The target was the lysozyme inhibitor LprI-like N-terminal domain-containing protein of Advenella kashmirensis, or possibly one domain of it. The site was a largely helical surface beside a loop, with nonpolar side chains flanked by aspartates.

Target sequence: MVFAYPGNESYAATQGDMNQAANTDYKKADARLNKVYREVLNKLEASQKTDLKAAQNAWIQYRDLDCKFQSSGAQGGSIQAMLVAGCLTDKTKARADELNTLLQCQEGDVSCVTAP

Starting design, an 87-residue minibinder: DDDDAKELAILLYQIYKKLNKAKNTGSDADIDAASDALLEIFSKAYDEQDEDIEEYISQLEEFIADNPRLTKMFRRAGRRVRRRRQQ

Predicted complex (target, then binder):
Amino acid sequence: MVFAYPGNESYAATQGDMNQAANTDYKKADARLNKVYREVLNKLEASQKTDLKAAQNAWIQYRDLDCKFQSSGAQGGSIQAMLVAGCLTDKTKARADELNTLLQCQEGDVSCVTAP
Amino acid sequence: DDDDAKELAILLYQIYKKLNKAKNTGSDADIDAASDALLEIFSKAYDEQDEDIEEYISQLEEFIADNPRLTKMFRRAGRRVRRRRQQ
């Protein structure tokens, strides 16, 4: 025991579980995004793959910076990492949904980059 | 027990996440989502009369203390649960 906090033992006992829940949530969202991203890449021509990879890298940088910013108000520090992971999770789910729409393109839809 | 603590931790994590998002966006949709997430912890507090759960609720209110809209929503959600339980 590094520190004892009178009156906070039950809350301190759940903090590790909350952080683990946030990390598990994020790992699931990340795995789904990676799967969808690979499926979209497989439908693209070489120049389109290059453009998507550049867009994805820029999006990752944006996501990480924005989640750091959005969680910077959590003074006290004990929950900030949890909130960063929660923010990353939500943005990662939204990006996966966004890319997933490209897997739903109808044949002949000239407005859809992945249309057959 | 250990499973109950983990379930509570998942609930608390989800509540903190939704409160933080509502604080950052200020949108009615995010405030409503945070309100919905609070109903479960308020129900547990009413049903169980557990001092640890009351302490978690106090910490959640402190987390949003600087936000008048969320504080009003938080208190309304608690009143709504008490009202439903008394019917």
């Amino acid at each position: 025991m590094v520190f004892a906090y009178p009156g906070n033992e039950s809350y301190a006992a759940t903090q590790g579980d909350m952080n683990q829940a946030a990390n598990t949530d994020y790992k699931k969202a990340d795995a789904r995004l990676n799967k969808v991203y690979r499926e979209v890449l497989n439908k693209l021509e070489a120049s389109q793959k290059t453009d998507l990879k550049a867009a994805q890298n820029a999006w990752i940088q944006y996501r990480d910076l924005d989640c750091k910013f959005q969680s910077s108000g959590a003074q006290g520090g004990s929950i900030q990492a949890m909130l960063v992971a929660g923010c990353l999770t939500d943005k990662t789910k939204a990006r996966a949904d966004e890319l997933n729409t490209l897997l739903q393109c109808q044949e002949g839809d000239v407005s859809c980059v992945t249309a057959p | 027990d250990d499973d109950d603590a983990k379930e509570l931790a998942i609930l608390l994590y989800q509540i903190y996440k939704k409160l933080n998002k509502a604080k950052n966006t200020g949108s009615d949709a995010d405030i409503d989502a945070a309100s919905d997430a609070l109903l479960e912890i308020f129900s547990k507090a009413y049903d169980e009369q557990d001092e640890d759960i009351e302490e978690y609720i106090s910490q959640l209110e402190e987390f949003i203390a600087d936000n008048p809209r969320l504080t009003k929503m938080f208190r309304r959600a608690g009143r709504r649960v008490r009202r439903r339980r008394q019917q």

All structures and binding outcomes here were computed, and none was measured at the bench.

At the start, the binder relied mainly on helix 1. Its Ala9, Leu12 and Tyr16 gathered around target Met18, its Tyr13 hydrogen-bonded to target Asp25, and its Lys17 formed salt bridges with target Asp25 and Asp90. Each mutant was made from, and compared with, the best design so far, called the reference. Changes always refer to binder residues.

## Mutant 1

Applied to the starting design, Leu12→Pro + Gln14→Tyr + Asn20→Met + Asp52→Asn strongly disfavored predicted binding. The mutant could not be placed reliably, so its contacts were unknown. Binder Leu12 had rested against target Met18, and binder Asn20 against target Leu83. Proline lacks the backbone NH that a helix needs, which made it the likeliest culprit, though it was not tested alone.

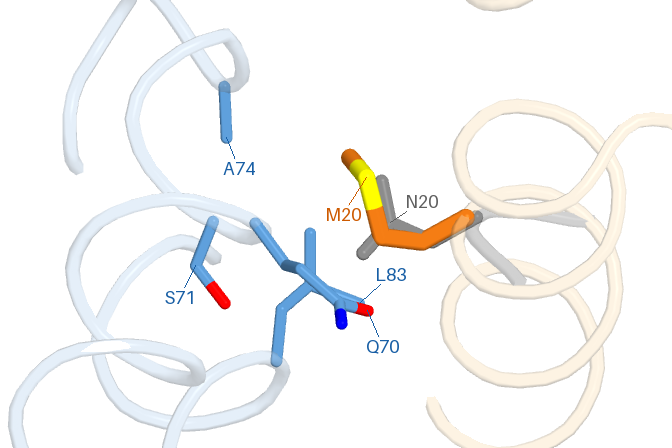
Asn20→Met, with the mutant laid onto the earlier pose, showing the old side chain in gray, the new in orange, and target Gln70, Ser71, Ala74 and Leu83 in blue. In every panel, a dashed line is a polar contact in that particular model; the discussion ignores those that don't recur across predictions.

## Mutant 2

Judged against the starting design, Ala5→Arg + Tyr56→Asn conferred improved predicted binding, and this became the reference. Where alanine had hardly reached target Asp17, arginine made a salt bridge. On helix 3, binder Asn56 hydrogen-bonded to the backbone of target Ala13, and binder Asp52 gained a bond to that of target Tyr11. Removing the bulky tyrosine may have let this helix settle against the loop, but either change could have supplied the gain.

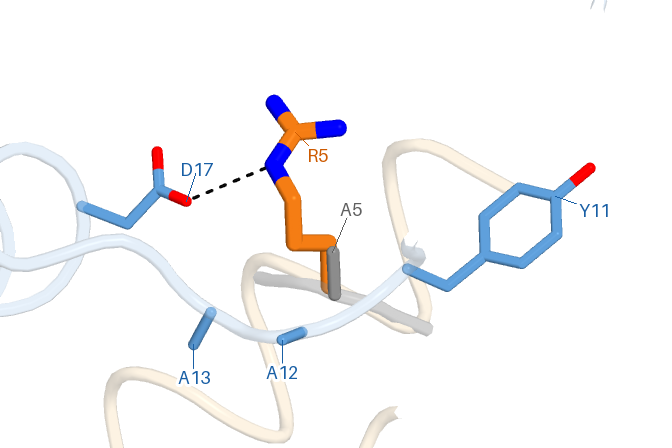
Ala5→Arg beside target Tyr11, Ala12, Ala13 and Asp17.

## Mutant 3

With Arg5→His + Ala9→Val, the binder was predicted to bind about as before, so the reference stayed. Histidine replaced the salt bridge to target Asp17 with a hydrogen bond and also bonded to the loop backbone. Valine kept alanine's contacts and added target Ala13, while binder Tyr13 lost its bond to target Asp25. The gains and losses may have canceled.

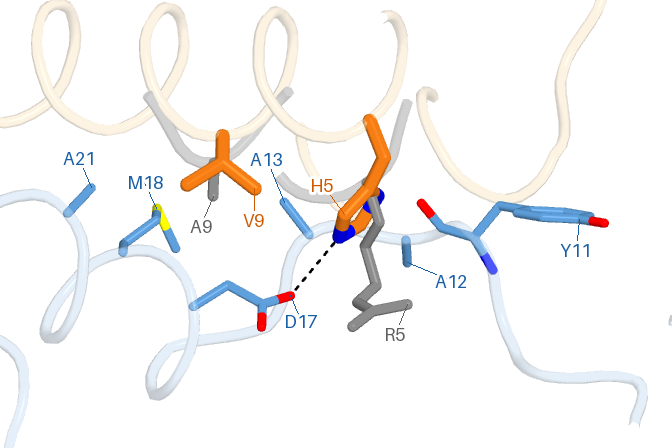
Arg5→His + Ala9→Val with target Tyr11, Ala13, Asp17 and Met18.

## Mutant 4

When Arg5→Ile + Leu8→Val + Tyr16→His + Lys17→Gln was made, modelled binding stayed put, and the changes were not kept. Isoleucine still touched target Asp17, histidine still lay against target Met18 and Met82, and glutamine hydrogen-bonded to target Asp90 and the Gly86 backbone. Valine largely lost touch with target Ala13. The salt bridges from binder positions 5 and 17 therefore seemed replaceable.

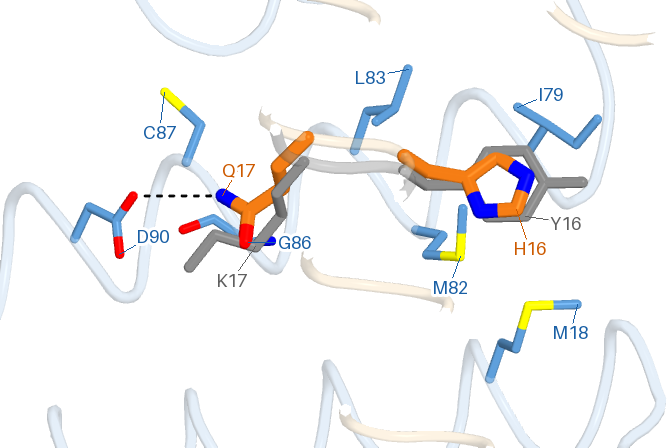
Lys17→Gln + Tyr16→His with target Met18, Met82, Gly86 and Asp90.

## Mutant 5

Asn20→Glu + Asn56→Tyr was a predicted regression from the reference. Glutamate stayed against target Leu83 but, lacking asparagine's amide donor, lost the bond to the target's Gln70 backbone. The restored tyrosine bonded to target Thr14 instead of Ala13, and binder Asp52 let go of target Ser10 and Tyr11. Either change could have been responsible, and both were dropped.

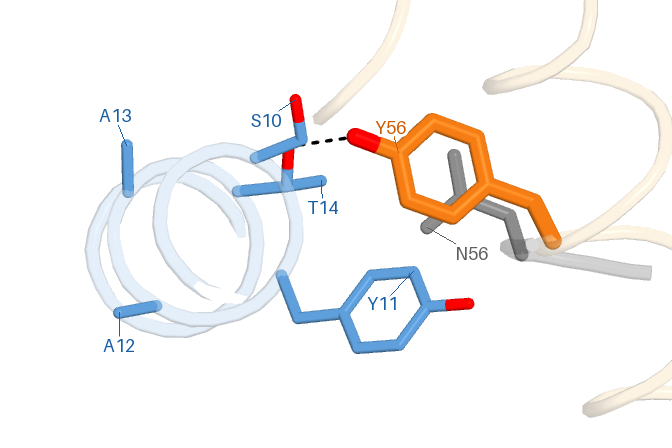
Asn56→Tyr beside target residues Ser10 through Thr14.

## Mutant 6

Applied alone to the reference, Tyr13→His disfavored computed binding. Histidine preserved the hydrogen bond to target Asp25 and the contacts with target Ala21, Ala22 and Met82, but no longer reached target Gly86 or fitted as closely against Asp25. Since the bond survived, the result suggested that the surface covered by the larger ring mattered.

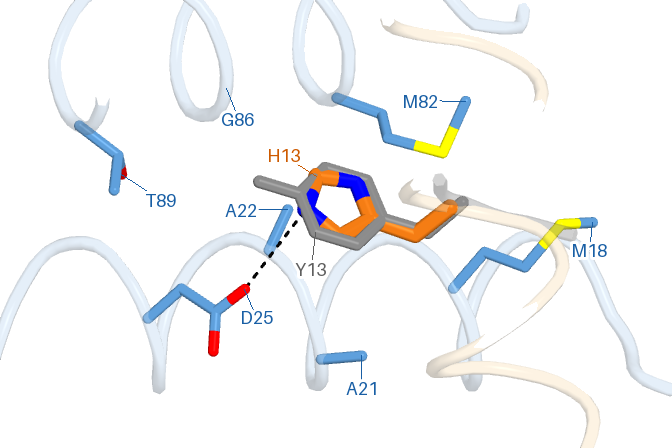
Tyr13→His among target Ala21, Ala22, Asp25, Met82 and Gly86.

## Mutant 7

Compared with the reference, Leu12→Ile + Tyr16→Leu + Asn24→Gln + Asp52→Glu gave diminished predicted binding. Isoleucine and glutamine retained their predecessors' contacts. Binder Leu16, however, lost target Met18, and the longer Glu52 of the binder lost the bond to the target's Tyr11 backbone. Hydrogen bonds from binder Tyr13 and Asn20 also disappeared, so the cost may have been spread across the interface.

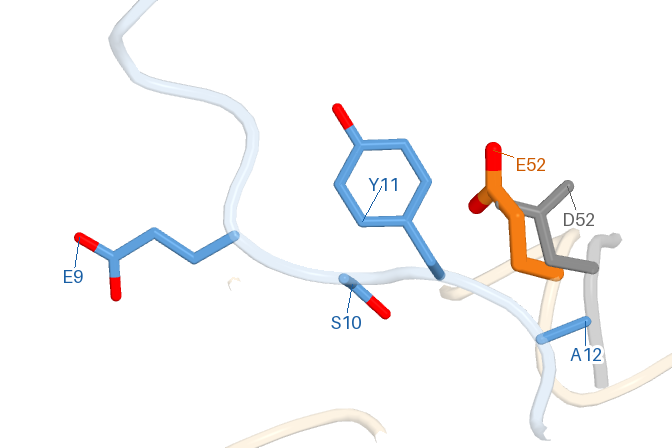
Asp52→Glu beside target Glu9, Ser10, Tyr11 and Ala12.

## Mutant 8

Carrying Lys23→Gln + Asn56→Asp, the binder was expected to bind less readily. Its Lys23 had only grazed target Gly73, which pointed to position 56 as the likelier cause. Aspartate resembles asparagine in shape, but its charged side chain cannot donate a hydrogen bond to a backbone carbonyl. It lost hold of target Ala12 and Ala13, and binder Asp52 also came away from target Tyr11 and Ala12.

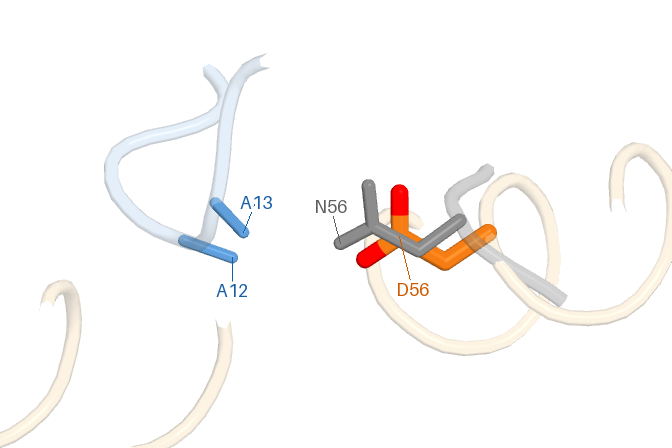
Asn56→Asp with target Ala12 and Ala13.

## Mutant 9

When Lys17→Tyr was introduced, predicted binding went up, and the mutant became the reference. The ring lay across target Gly86, Cys87 and Asp90 and hydrogen-bonded to that aspartate, while binder Lys21 took over the salt bridge to it. Glycine leaves a flat patch on a helix, which an aromatic ring probably covered better than lysine had. The gain came even though binder Arg5 lost its salt bridge.

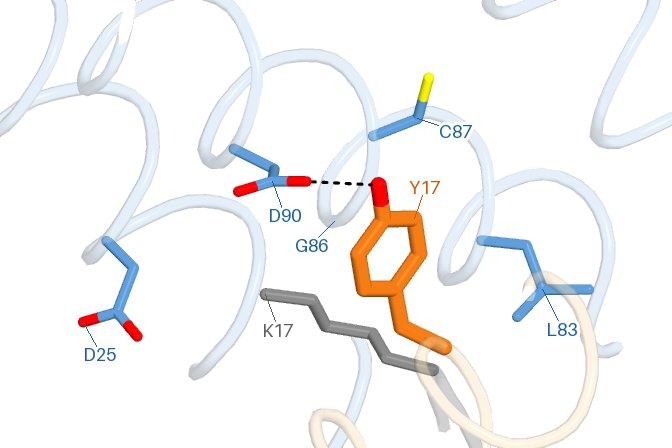
Lys17→Tyr with target Asp25, Leu83, Gly86, Cys87 and Asp90.

## Mutant 10

Asn24→Tyr amounted to no predicted change from the reference and was not kept. Asparagine's hydrogen bond to the target's Gln70 backbone gave way to ring contacts with target Phe69 and Gln70, and binder Arg5 regained its salt bridge. This end of the interface apparently accepted packing in place of a polar bond.

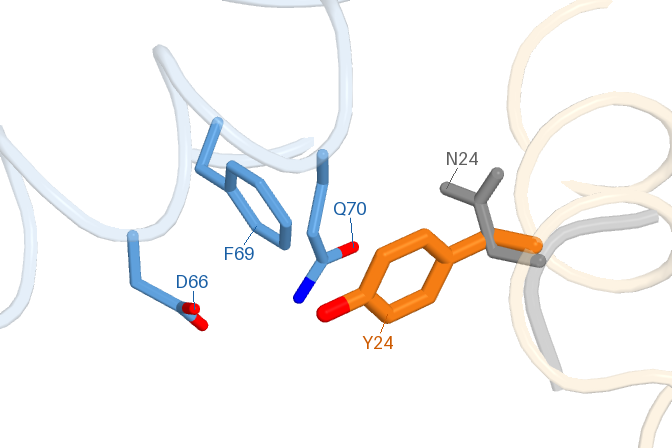
Asn24→Tyr near target Asp66, Phe69 and Gln70.

## Mutant 11

Applied to the reference, Ile10→Thr + Gln14→Lys + Asp52→Gly + Glu55→Ser favored predicted binding, and all four changes were carried forward. Binder positions 10 and 14 remained at the margin, and the new contacts arose mostly on helix 3. There, Gly52 made a backbone-to-backbone hydrogen bond with target Ala12, binder Asn56 also bonded to that residue's backbone, and binder Ser55 and Gln59 met target Tyr11. Trimming the acidic side chains plausibly let the loop nestle closer, although no change was isolated.

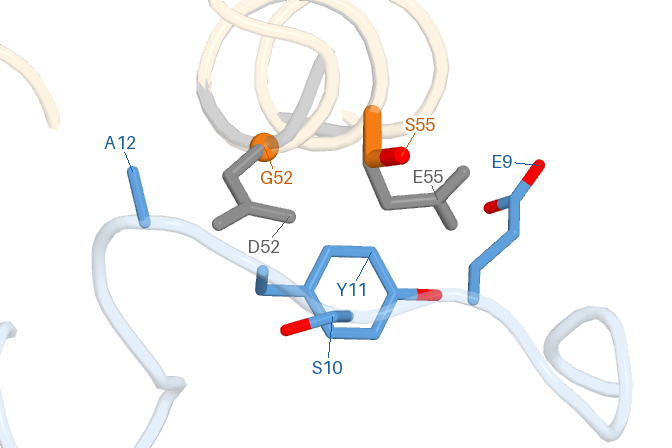
Asp52→Gly + Glu55→Ser, with the old binder laid onto the new pose, beside target Glu9, Ser10, Tyr11 and Ala12.

## Mutant 12

Judged against the new reference, Leu8→Ile + Asn24→Asp weakened modelled binding. Isoleucine gave up most of leucine's contact with target Ala12 and Ala13, and aspartate lost the bond to the target's Gln70 backbone. The binder also shifted, breaking loop contacts made by its Gly52, Ser55 and Asn56. Changes on helix 1 thus appeared to unsettle helix 3, though it was unclear which was to blame.

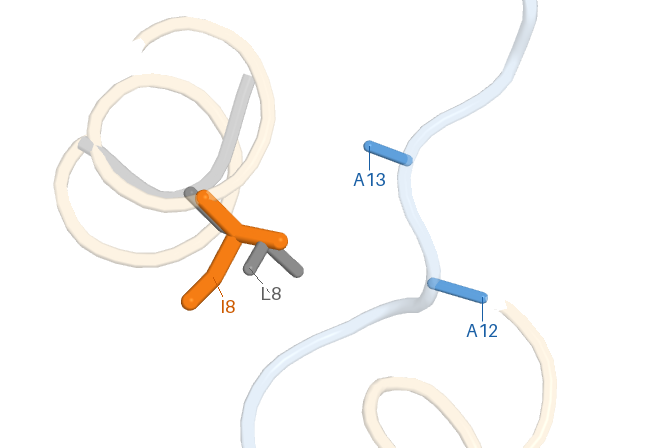
Leu8→Ile beside target Ala12 and Ala13.

## Mutant 13

With Glu51→Asp, the binder was expected to bind as before, and the reference stood. Both acidic side chains merely brushed target Ser10, so there was presumably little to lose by shortening one. Elsewhere, the salt bridge between binder Lys21 and target Asp90 vanished without evident cost.

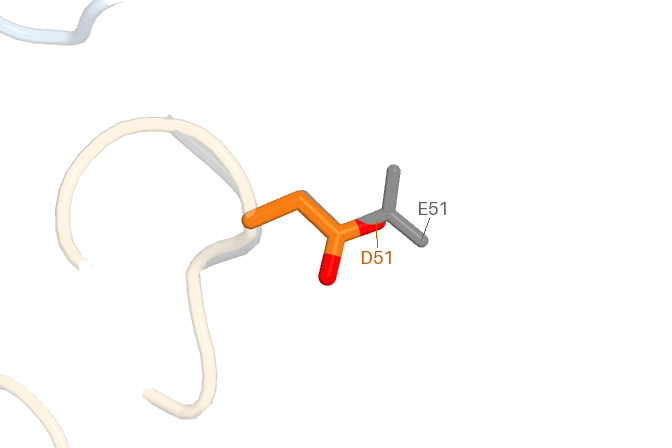
Glu51→Asp, with no target residue near enough to be drawn.

## Mutant 14

After Arg5→Asn + Gln59→Lys, computed binding held steady, and neither change was retained. Asparagine exchanged the salt bridge for hydrogen bonds to target Asp17 and the Ala12 backbone, while lysine leaned on target Tyr11 as glutamine had. Once again, a positive charge at binder position 5 seemed optional.

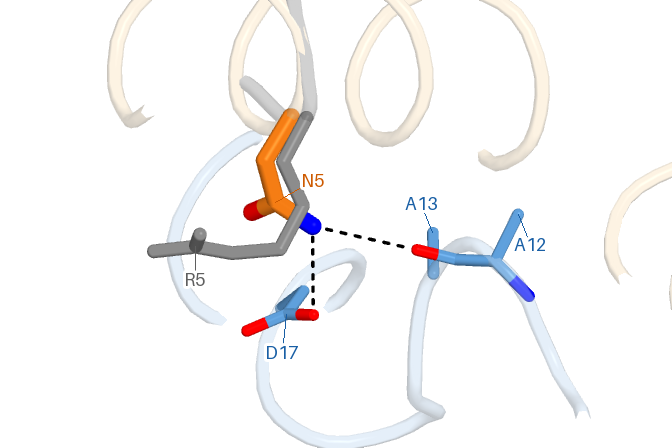
Arg5→Asn with target Ala12, Ala13 and Asp17.

## Mutant 15

Tyr16→Phe + Tyr17→Phe was a predicted tie with the reference, which stayed in place. Binder Phe16 still lay against target Met18 and Met82, and binder Phe17 still covered target Gly86, Cys87 and Asp90, though without the hydrogen bond. Phenylalanine is tyrosine without its hydroxyl, so the comparison implied that the rings did most of the work.

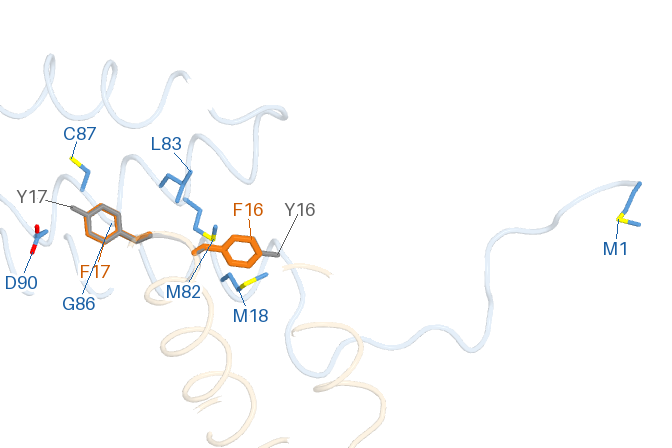
Tyr16→Phe + Tyr17→Phe with target Met18, Met82, Gly86, Cys87 and Asp90.

## Mutant 16

Applied to the reference, Gln59→Leu was neutral for predicted binding and was not adopted. Leucine rested against target Tyr11, just as glutamine and lysine had. All three offer aliphatic carbons to the ring, which may have been all this contact required.

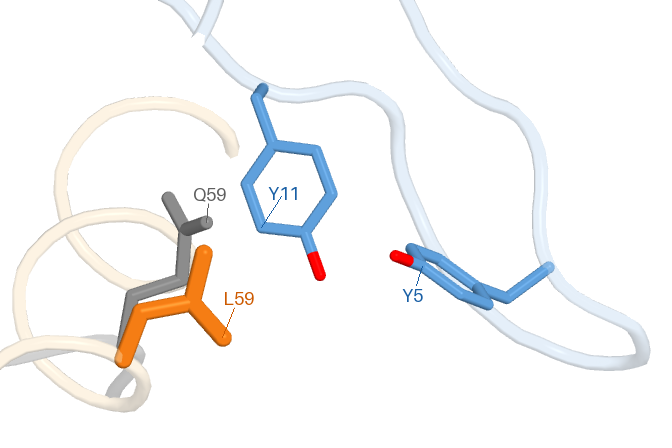
Gln59→Leu near target Tyr5 and Tyr11.

## Mutant 17

Set against the reference, Ala9→Leu + Tyr16→Asp + Ser55→Ala + Glu62→Leu conferred greatly diminished predicted binding. No dependable bound arrangement emerged, leaving only the old contacts as clues. Leucine may have crowded the space where binder Ala9 met target Asp17 and Met18, and aspartate put a charge where a ring had met the target's methionines. Binder Ser55 had touched target Tyr11, whereas binder Glu62 had no consistent partner. The effects could not be separated.

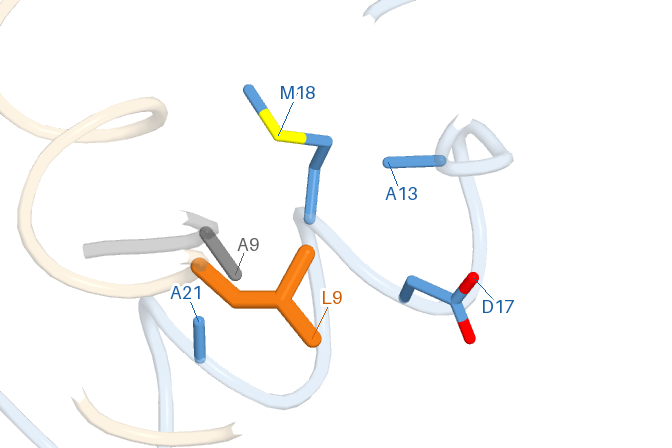
Ala9→Leu with target Ala13, Asp17, Met18 and Ala21.

## What the predictions favored

The best design was mutant 11, with a confidently modelled interface and far better predicted binding than the start. It carried Ala5→Arg + Ile10→Thr + Gln14→Lys + Lys17→Tyr + Asp52→Gly + Glu55→Ser + Tyr56→Asn.

Final sequence: DDDDRKELATLLYKIYYKLNKAKNTGSDADIDAASDALLEIFSKAYDEQDEGIESNISQLEEFIADNPRLTKMFRRAGRRVRRRRQQ

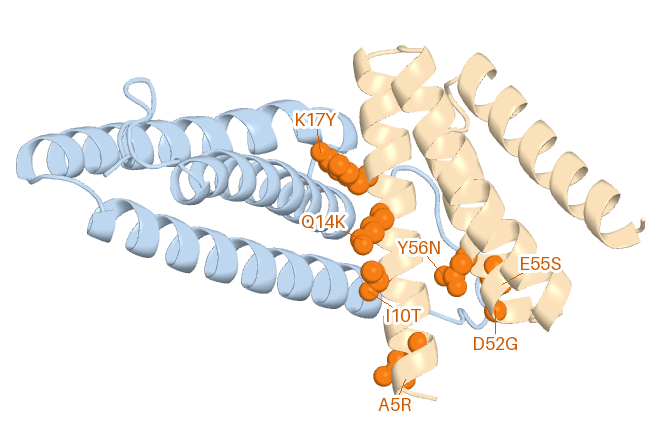
The whole final complex, with the target in pale blue, the binder in pale orange and side chains that differ from the start as orange spheres.

On binder helix 1, the predictions favored aromatic rings at positions 13, 16 and 17, spread over the target's Met18, Met82 and Gly86 surface. Single changes supported tyrosine over histidine at 13 and over lysine at 17, while the hydroxyls at 16 and 17 were dispensable. Binder Leu8, Leu12 and a small residue at 9 extended this packing, and binder Asn20 and Asn24 bonded to the target backbone.

On binder helix 3, they favored small, uncharged residues facing the target's Tyr11 to Ala13 loop: glycine at 52, serine at 55 and asparagine at 56, though this evidence came from combined changes. Binder positions 5, 51 and 59 tolerated the alternatives tried, and individual salt bridges seemed to count for little despite the acidic site.

The choices to avoid, mostly inferred from combined changes as well, were proline within helix 1, leucine at 9, a nonaromatic residue at 16, bulk at 52 or 56, and acids in place of the asparagines at 20, 24 and 56.